The target was the epsilon subunit of the CO dehydrogenase/acetyl-CoA synthase complex from a Candidatus Verstraetearchaeota archaeon: MAYIPPWQTGAVYGAHMALPIKGEAAGVLIMRAKNPLLVIGHEAKDAKVGEQGYLNFLVRLARTCNLPVVATANLVKELKARKLRQVYSISALELLNKLHSPEWSVNGLGRHDLVIFAGLQYQLQMQILSSIKHFAKGIKTMTLDRYFYANADYSFPNLSEETWQSTLNSLLSSVEEFRRKMKSVS

The starting design was a minibinder of 63 residues: DSEEERLIEDLKQNIDRLEEELDELMDDPDASPEEKEDIIEDLKNAYDLYFKYAEKFEESRRQ

Computed backbone of the complex, before any changes:
Amino acid sequence: MAYIPPWQTGAVYGAHMALPIKGEAAGVLIMRAKNPLLVIGHEAKDAKVGEQGYLNFLVRLARTCNLPVVATANLVKELKARKLRQVYSISALELLNKLHSPEWSVNGLGRHDLVIFAGLQYQLQMQILSSIKHFAKGIKTMTLDRYFYANADYSFPNLSEETWQSTLNSLLSSVEEFRRKMKSVS
Amino acid sequence: DSEEERLIEDLKQNIDRLEEELDELMDDPDASPEEKEDIIEDLKNAYDLYFKYAEKFEESRRQ
């Protein structure tokens, strides 16, 4: 089965591939979203970003942006131990079903207009992203993983470990600057 | 005061326009990656401009 690289346009007739983005752009897209949702899969637990854990980065992101987090039950306990308060145990398939309902959100603050995926098993994450793109109107998706996810709306390109680390750091800097400016005018 | 309110509203409306353009481009299979990247950069700059003037007017009111 051939994987079509993200830089080849027209690879899938009638569908569009994810836009490859940089860390700063990811930060802007997250902060401008009305009700962004972070979905963390079990593979995030063991992945590393430089010397730090990927899960630790995701916790920092969720706290900085005040994001609700959906995770599998075995991760919810760990995330709560890391002091995340908005953590919900919802399976990937249950989440997909709920996102089809235009009035559903995990926190009751309106439809999730951006759903951010990190660390689900590759095949499962690609299938969920494809389903959302085809069936969940009004929802855009983003992935933060090191490899390109063509079925997302926004994805990092394939990145070396070093570039992935700097990209995630740039994302964090972008959201923190945006948040600070928002607070200074409120 | 009302001029400040109109400027801020115009900046917000420009942000809203750019948000709509981004949504349209992201759903358009013929839109190039460069067009999408340009709109995202425009949106970032629009937010920066909004924050700049909103901060300026808050400072002016406190003097």

All structures and binding outcomes here were predicted by computation, and none was measured in an experiment.

The site combined hydrophobic target residues (L19, A25, V28, L29, F178, M182 and V185) with charged ones (E24, R32, K140 and K181). From helix 1 of the binder, E19 and D27 formed salt bridges with target R32 and K140, while M26 lay against target D153 and Y154. Helix 2 ran from the target's L19 loop, across the helix bearing V28, to the C-terminal helix. Each trial altered the best design so far, called the parent.

## Trial 1: positions 33, 47, 48 and 51

The substitutions were P to L at position 33, Y to L at 47, D to W at 48 and F to Y at 51. Against the target, this variant was predicted to perform far worse than the parent.

No reliable bound structure emerged. In the parent, P33 only grazed target L19, but Y47 rested on target R32 and F178, D48 paired with K181, and F51 covered F178, K181, M182 and V185. Losing the salt bridge or disturbing the aromatic packing could each have contributed.

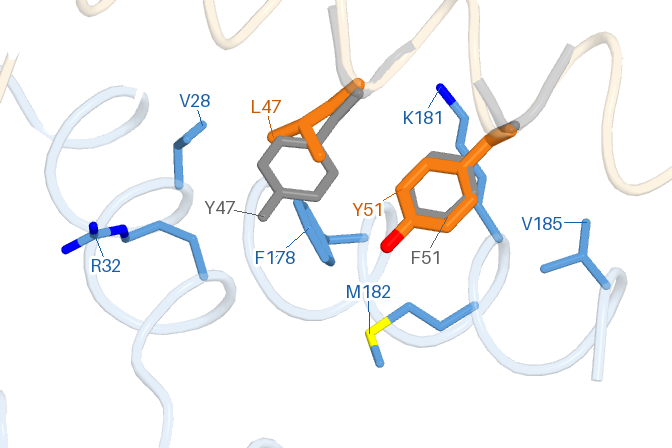
F to Y at 51 and Y to L at 47, overlaid on the parent's pose near target R32, F178 and M182, with old side chains gray, new ones orange and target residues blue. The close-ups each come from a single predicted structure, whose polar contacts are dashed; a bond that most other predictions lack is treated as absent in the text.

## Trial 2: position 26

Incorporating M to L at position 26 was predicted to reduce affinity sharply. Binder M26 had lain against target D153 and Y154, whereas the variant could not be placed with certainty. Leucine is also hydrophobic, so the position may have depended on methionine's longer, unbranched shape.

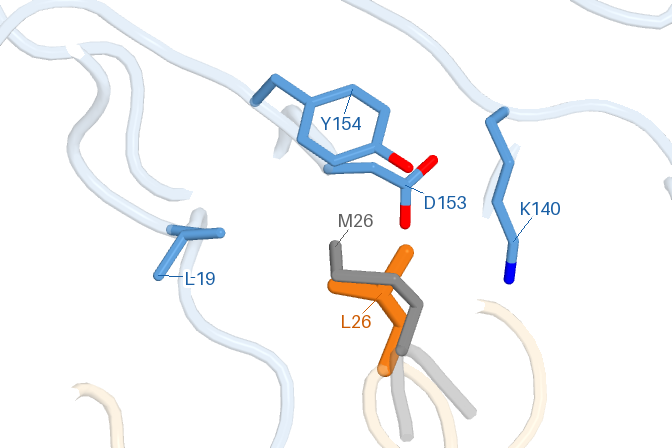
M to L at 26, with target L19, K140, D153 and Y154.

## Trial 3: position 37

For E to L at position 37, the bottom line was much poorer predicted binding. Binder E37, in helix 2, had only brushed target L19 and P20. Although leucine seemed chemically suited to those neighbors, the variant had no dependable pose, and the contacts did not explain why.

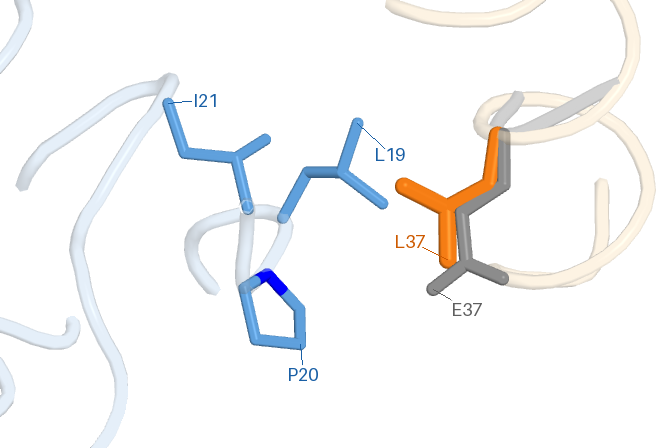
E to L at 37, with target L19, P20 and I21.

## Trial 4: positions 19, 44, 51 and 55

This variant combined E to K at position 19, K to P at 44, F to V at 51 and E to D at 55. Its modelled performance fell far below the parent's.

Its placement was unresolved. Binder E19 and K44 had formed salt bridges with target R32 and E24, while F51 and E55 had met the C-terminal helix. Lysine facing arginine, proline within a helix and the missing aromatic ring were all plausible causes, but none was isolated.

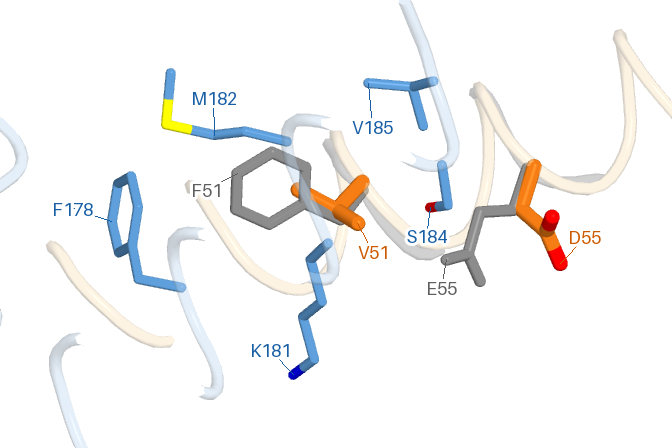
F to V at 51 and E to D at 55, overlaid on the parent's pose near target F178, M182 and S184.

## Trial 5: position 47

Introducing Y to M at position 47 greatly lowered the expected affinity. Methionine still met target R32 and F178, as tyrosine had. Binder E19 and L43 gained packing against target R32 and V28 respectively, and E55 lost its contact with S184. These small changes did not account for so large a drop, though a flexible chain may have covered the surface less well than a broad ring.

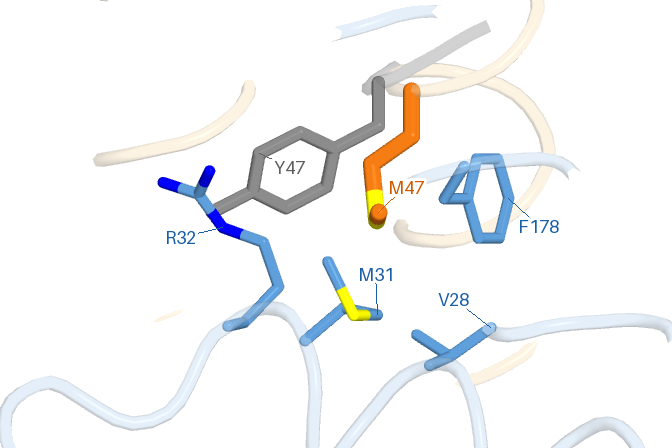
Y to M at 47, with target V28, M31, R32 and F178.

## Trial 6: position 22

The verdict on L to E at position 22 was far weaker computed binding. Binder L22, in helix 1, had made only light contact with target L29 and Y154, yet the variant lacked a well-defined pose. A carboxylate was probably costly in these largely nonpolar surroundings.

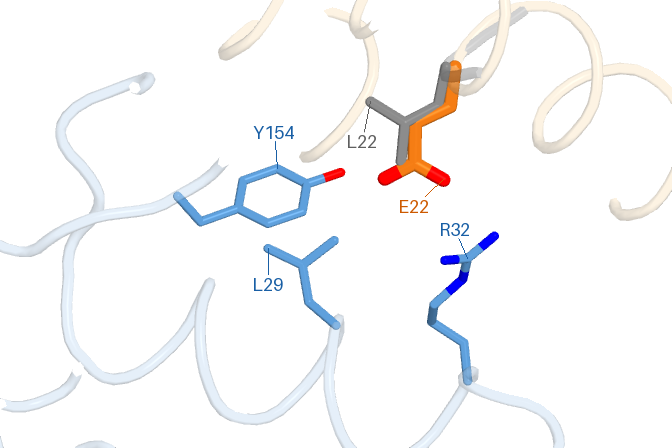
L to E at 22, overlaid on the parent's pose near target L29, R32 and Y154.

## Trial 7: position 58

The variant with E to K at position 58 was predicted to perform better than the parent. Binder E58, late in helix 2, had made no lasting target contact. K58 formed a hydrogen bond to the backbone of target S186, although binder E55 no longer rested on S184. Lysine can donate such a bond, and its positive charge probably suited the target's C terminus. This variant became the parent.

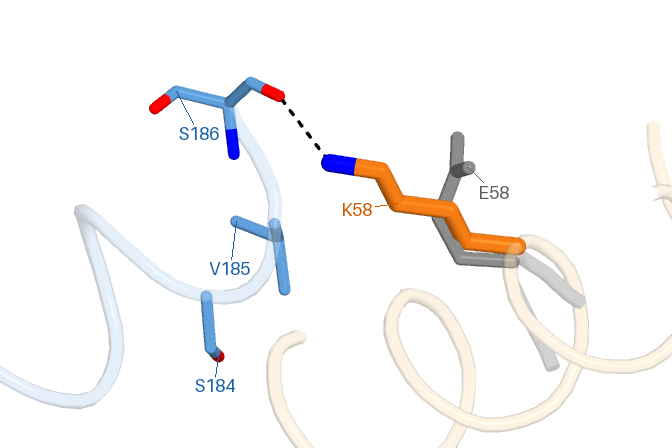
E to K at 58, with target S184, V185 and S186.

## Trial 8: position 37 again

Incorporating E to L at position 37, now alongside K58, boosted predicted affinity. In this parent E37 already lay against target L19, and L37 kept that contact, presumably as a better hydrophobic match. It was carried forward.

The same substitution had fared very badly in trial 3, and the backgrounds differed only at position 58. K58 may have steadied the binder enough for leucine to help, so a substitution's value had to be judged in context.

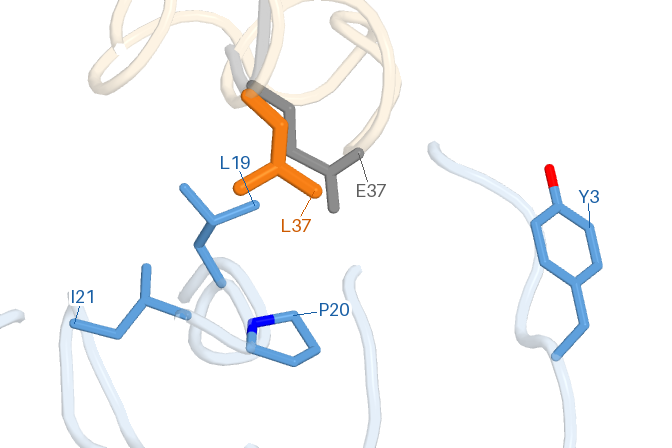
E to L at 37, with target Y3, L19, P20 and I21.

## Trial 9: position 51

For F to W at position 51, the result was much poorer modelled binding. The binder shifted, and W51 met target A11, V12 and M17 in place of F178, K181, M182 and V185. Binder K44 also lost its packing and salt bridge with target E24. The larger ring apparently did not fit where phenylalanine had.

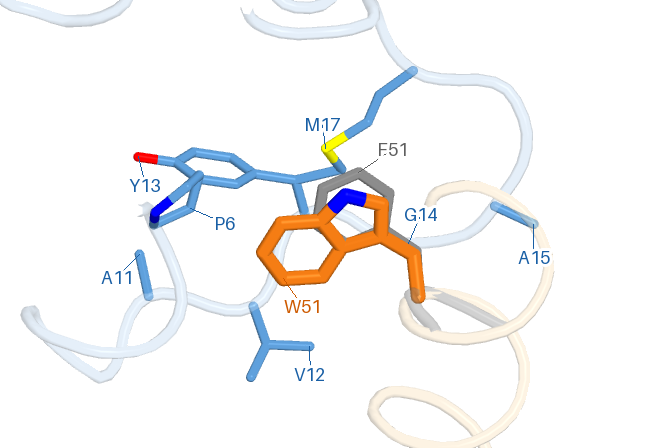
F to W at 51, with the parent overlaid on the new pose near target A11, V12 and M17.

## Trial 10: position 51 again

With F to A at position 51, the design was computed to perform far worse than the parent. The pose moved again, leaving A51 just grazing target G14 and breaking the hydrogen bond from binder K58 to target S186. Since both larger and smaller side chains displaced the binder, the original patch seemed to select for shape as well as hydrophobicity.

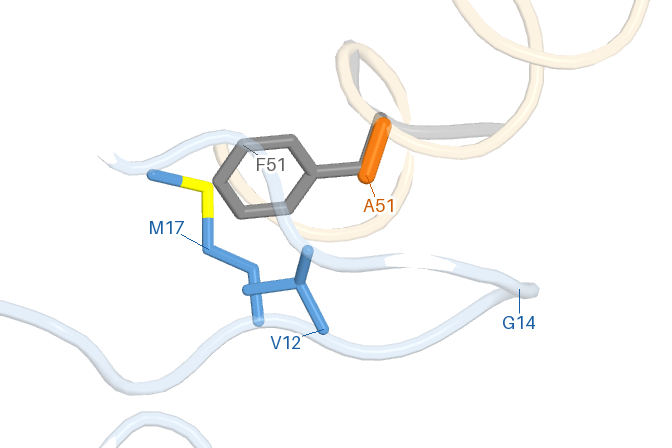
F to A at 51, with the parent overlaid on the new pose near target V12, G14 and M17.

## Trial 11: positions 30, 37, 48 and 51

Combining D to Q at position 30, L to F at 37, D to P at 48 and F to E at 51 was predicted to reduce affinity severely.

No trustworthy pose was found. Binder D30, in the loop, had lacked a steady partner, but L37 had met target L19 and D48 had paired with K181. Proline removed that charge and may have distorted helix 2, while glutamate was probably a poor match for the hydrophobic patch beneath F51. The effects could not be separated.

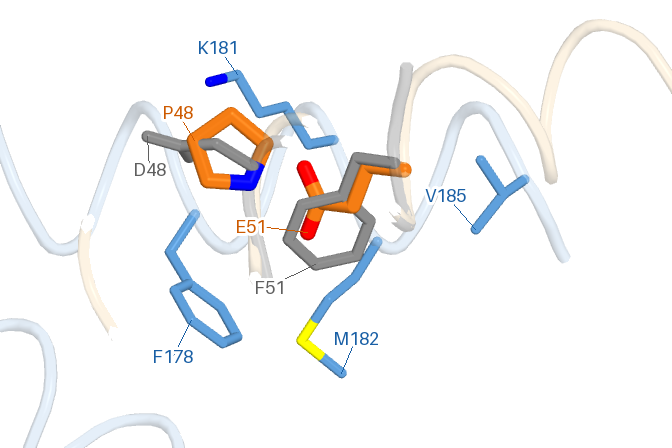
F to E at 51 and D to P at 48, overlaid on the parent's pose near target F178, K181 and M182.

## Trial 12: positions 19, 33, 36 and 47

The substitutions were E to D at position 19, P to N at 33, K to R at 36 and Y to W at 47. The bottom line was improved predicted binding, and all four were carried forward.

Binder D19 preserved the salt bridge to target R32 and added a backbone hydrogen bond with it. N33 settled against target L19, which proline had only skimmed, and R36 retained lysine's contact there. W47 covered target F178 and M182 rather than R32 and F178, plausibly a good setting for a broad indole ring. Binder L22 also gained contact with target R32, as did I40 and L43 with V28. No single substitution could be given the credit.

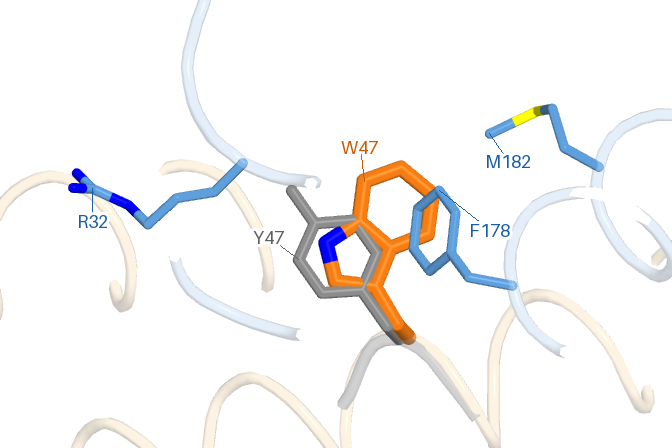
Y to W at 47, with target R32, F178 and M182.

## Trial 13: position 29

The variant with P to G at position 29 was predicted to perform on par with the parent, which was retained. This loop residue traded faint contact with target A15 and H16 for equally faint contact with G14, suggesting a peripheral role. The salt bridge between binder D48 and target K181 also disappeared, without an evident net cost.

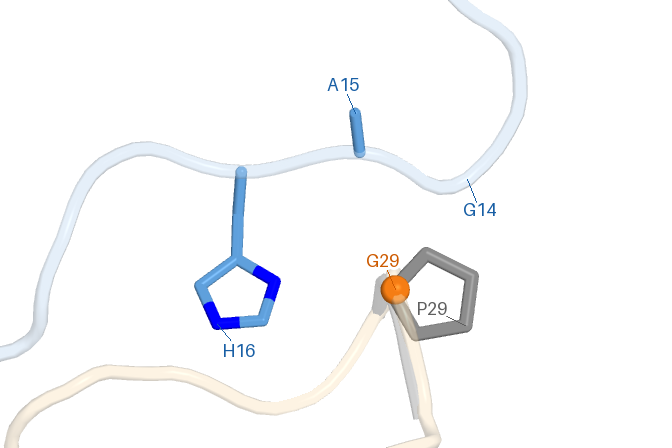
P to G at 29, with target G14, A15 and H16.

## Trial 14: position 55

Introducing E to K at position 55 left the expected affinity about the same. Binder E55 had hydrogen-bonded to target S184, whereas K55 merely brushed V185. That bond apparently contributed little, and this charge reversal, unlike the one at 58, created no new one. The parent kept E55.

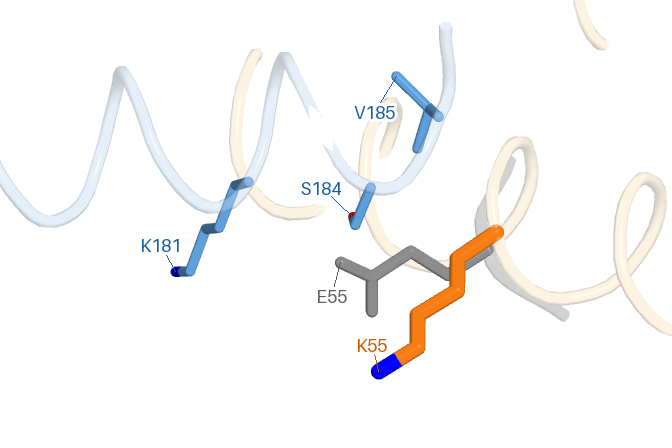
E to K at 55, with target K181, S184 and V185.

## Trial 15: position 36

The verdict on R to Y at position 36 was poorer predicted binding. Y36 kept arginine's contact with target L19 and added packing and a hydrogen bond with Y154. Binder M26 gained packing and a backbone hydrogen bond with target K140 but left L19, and binder K58 came away from V185. The lost nonpolar contacts may have outweighed the gains. R36 stayed.

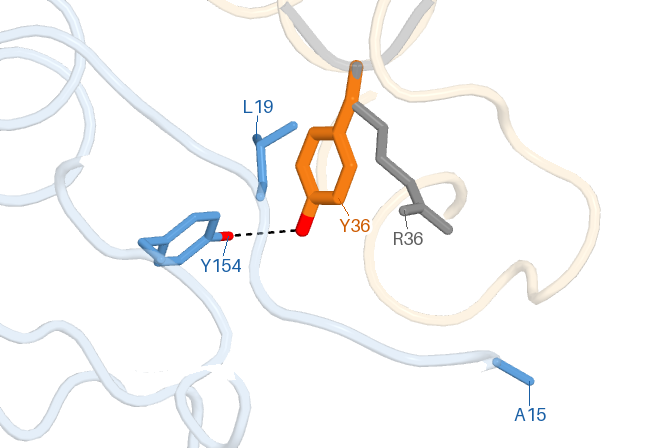
R to Y at 36, with target A15, L19 and Y154.

## Trial 16: positions 27, 37, 44 and 55

This variant carried D to Y at position 27, L to I at 37, K to E at 44 and E to A at 55. It was predicted to perform far worse than the parent.

The binder adopted a different pose. Y27 met target E24, I37 moved from L19 to R32 and F178, E44 engaged R32 and Y154, and A55 had no stable partner. Removing the salt bridges from binder D27 to target K140 and from K44 to E24 may have cost the binder its orientation, although neither change was tested alone.

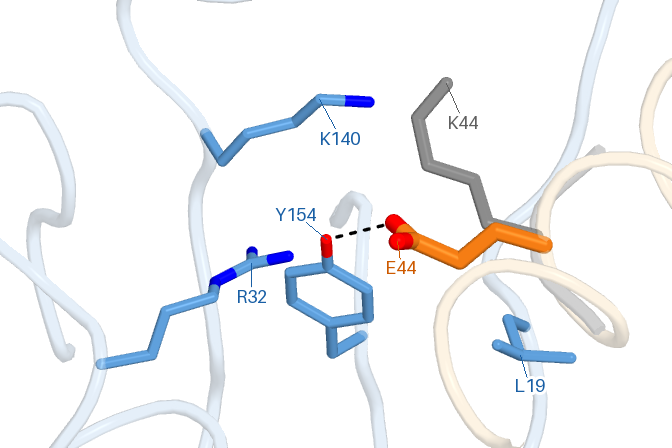
K to E at 44, with the parent overlaid on the new pose near target R32 and Y154.

## The resulting design

The best design came from trial 12, with a well-defined modelled interface and far better predicted binding than the start. It carried D19, N33, R36, L37, W47 and K58: DSEEERLIEDLKQNIDRLDEELDELMDDPDASNEERLDIIEDLKNAWDLYFKYAEKFKESRRQ

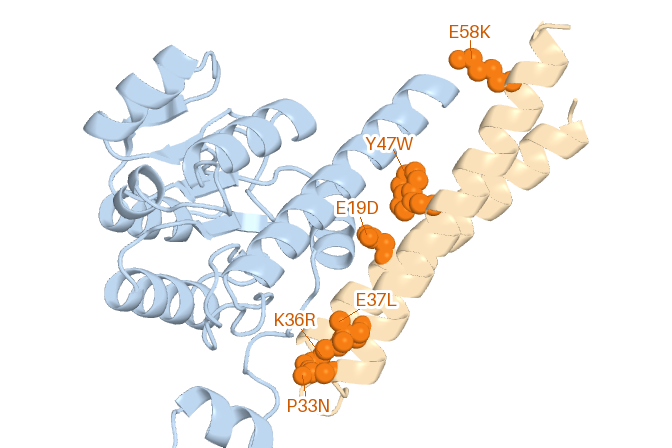
The final complex, with the target pale blue, the binder pale orange and side chains differing from the start as orange spheres.

The predictions favored two aromatic binder residues against the target's C-terminal helix: phenylalanine specifically at 51, and a broad ring at 47, tryptophan in the best design. They also favored leucine at 22, methionine at 26 and, once K58 was present, leucine at 37. Binder N33 and R36 shared target L19, while I40 and L43, never varied, covered the region around V28.

Around this core, the favored design matched the target's charges, with acidic residues at 19 and 23 for R32, at 27 for K140 and at 48 for K181, and lysines at 44 for E24 and at 58 for the C-terminal backbone. Positions 29 and 55 tolerated the single substitutions tried. The predictions argued against resizing F51, placing a charge at 22, methionine at 47 or tyrosine at 36 and, less directly, against adding prolines within helix 2 or reversing salt-bridge charges.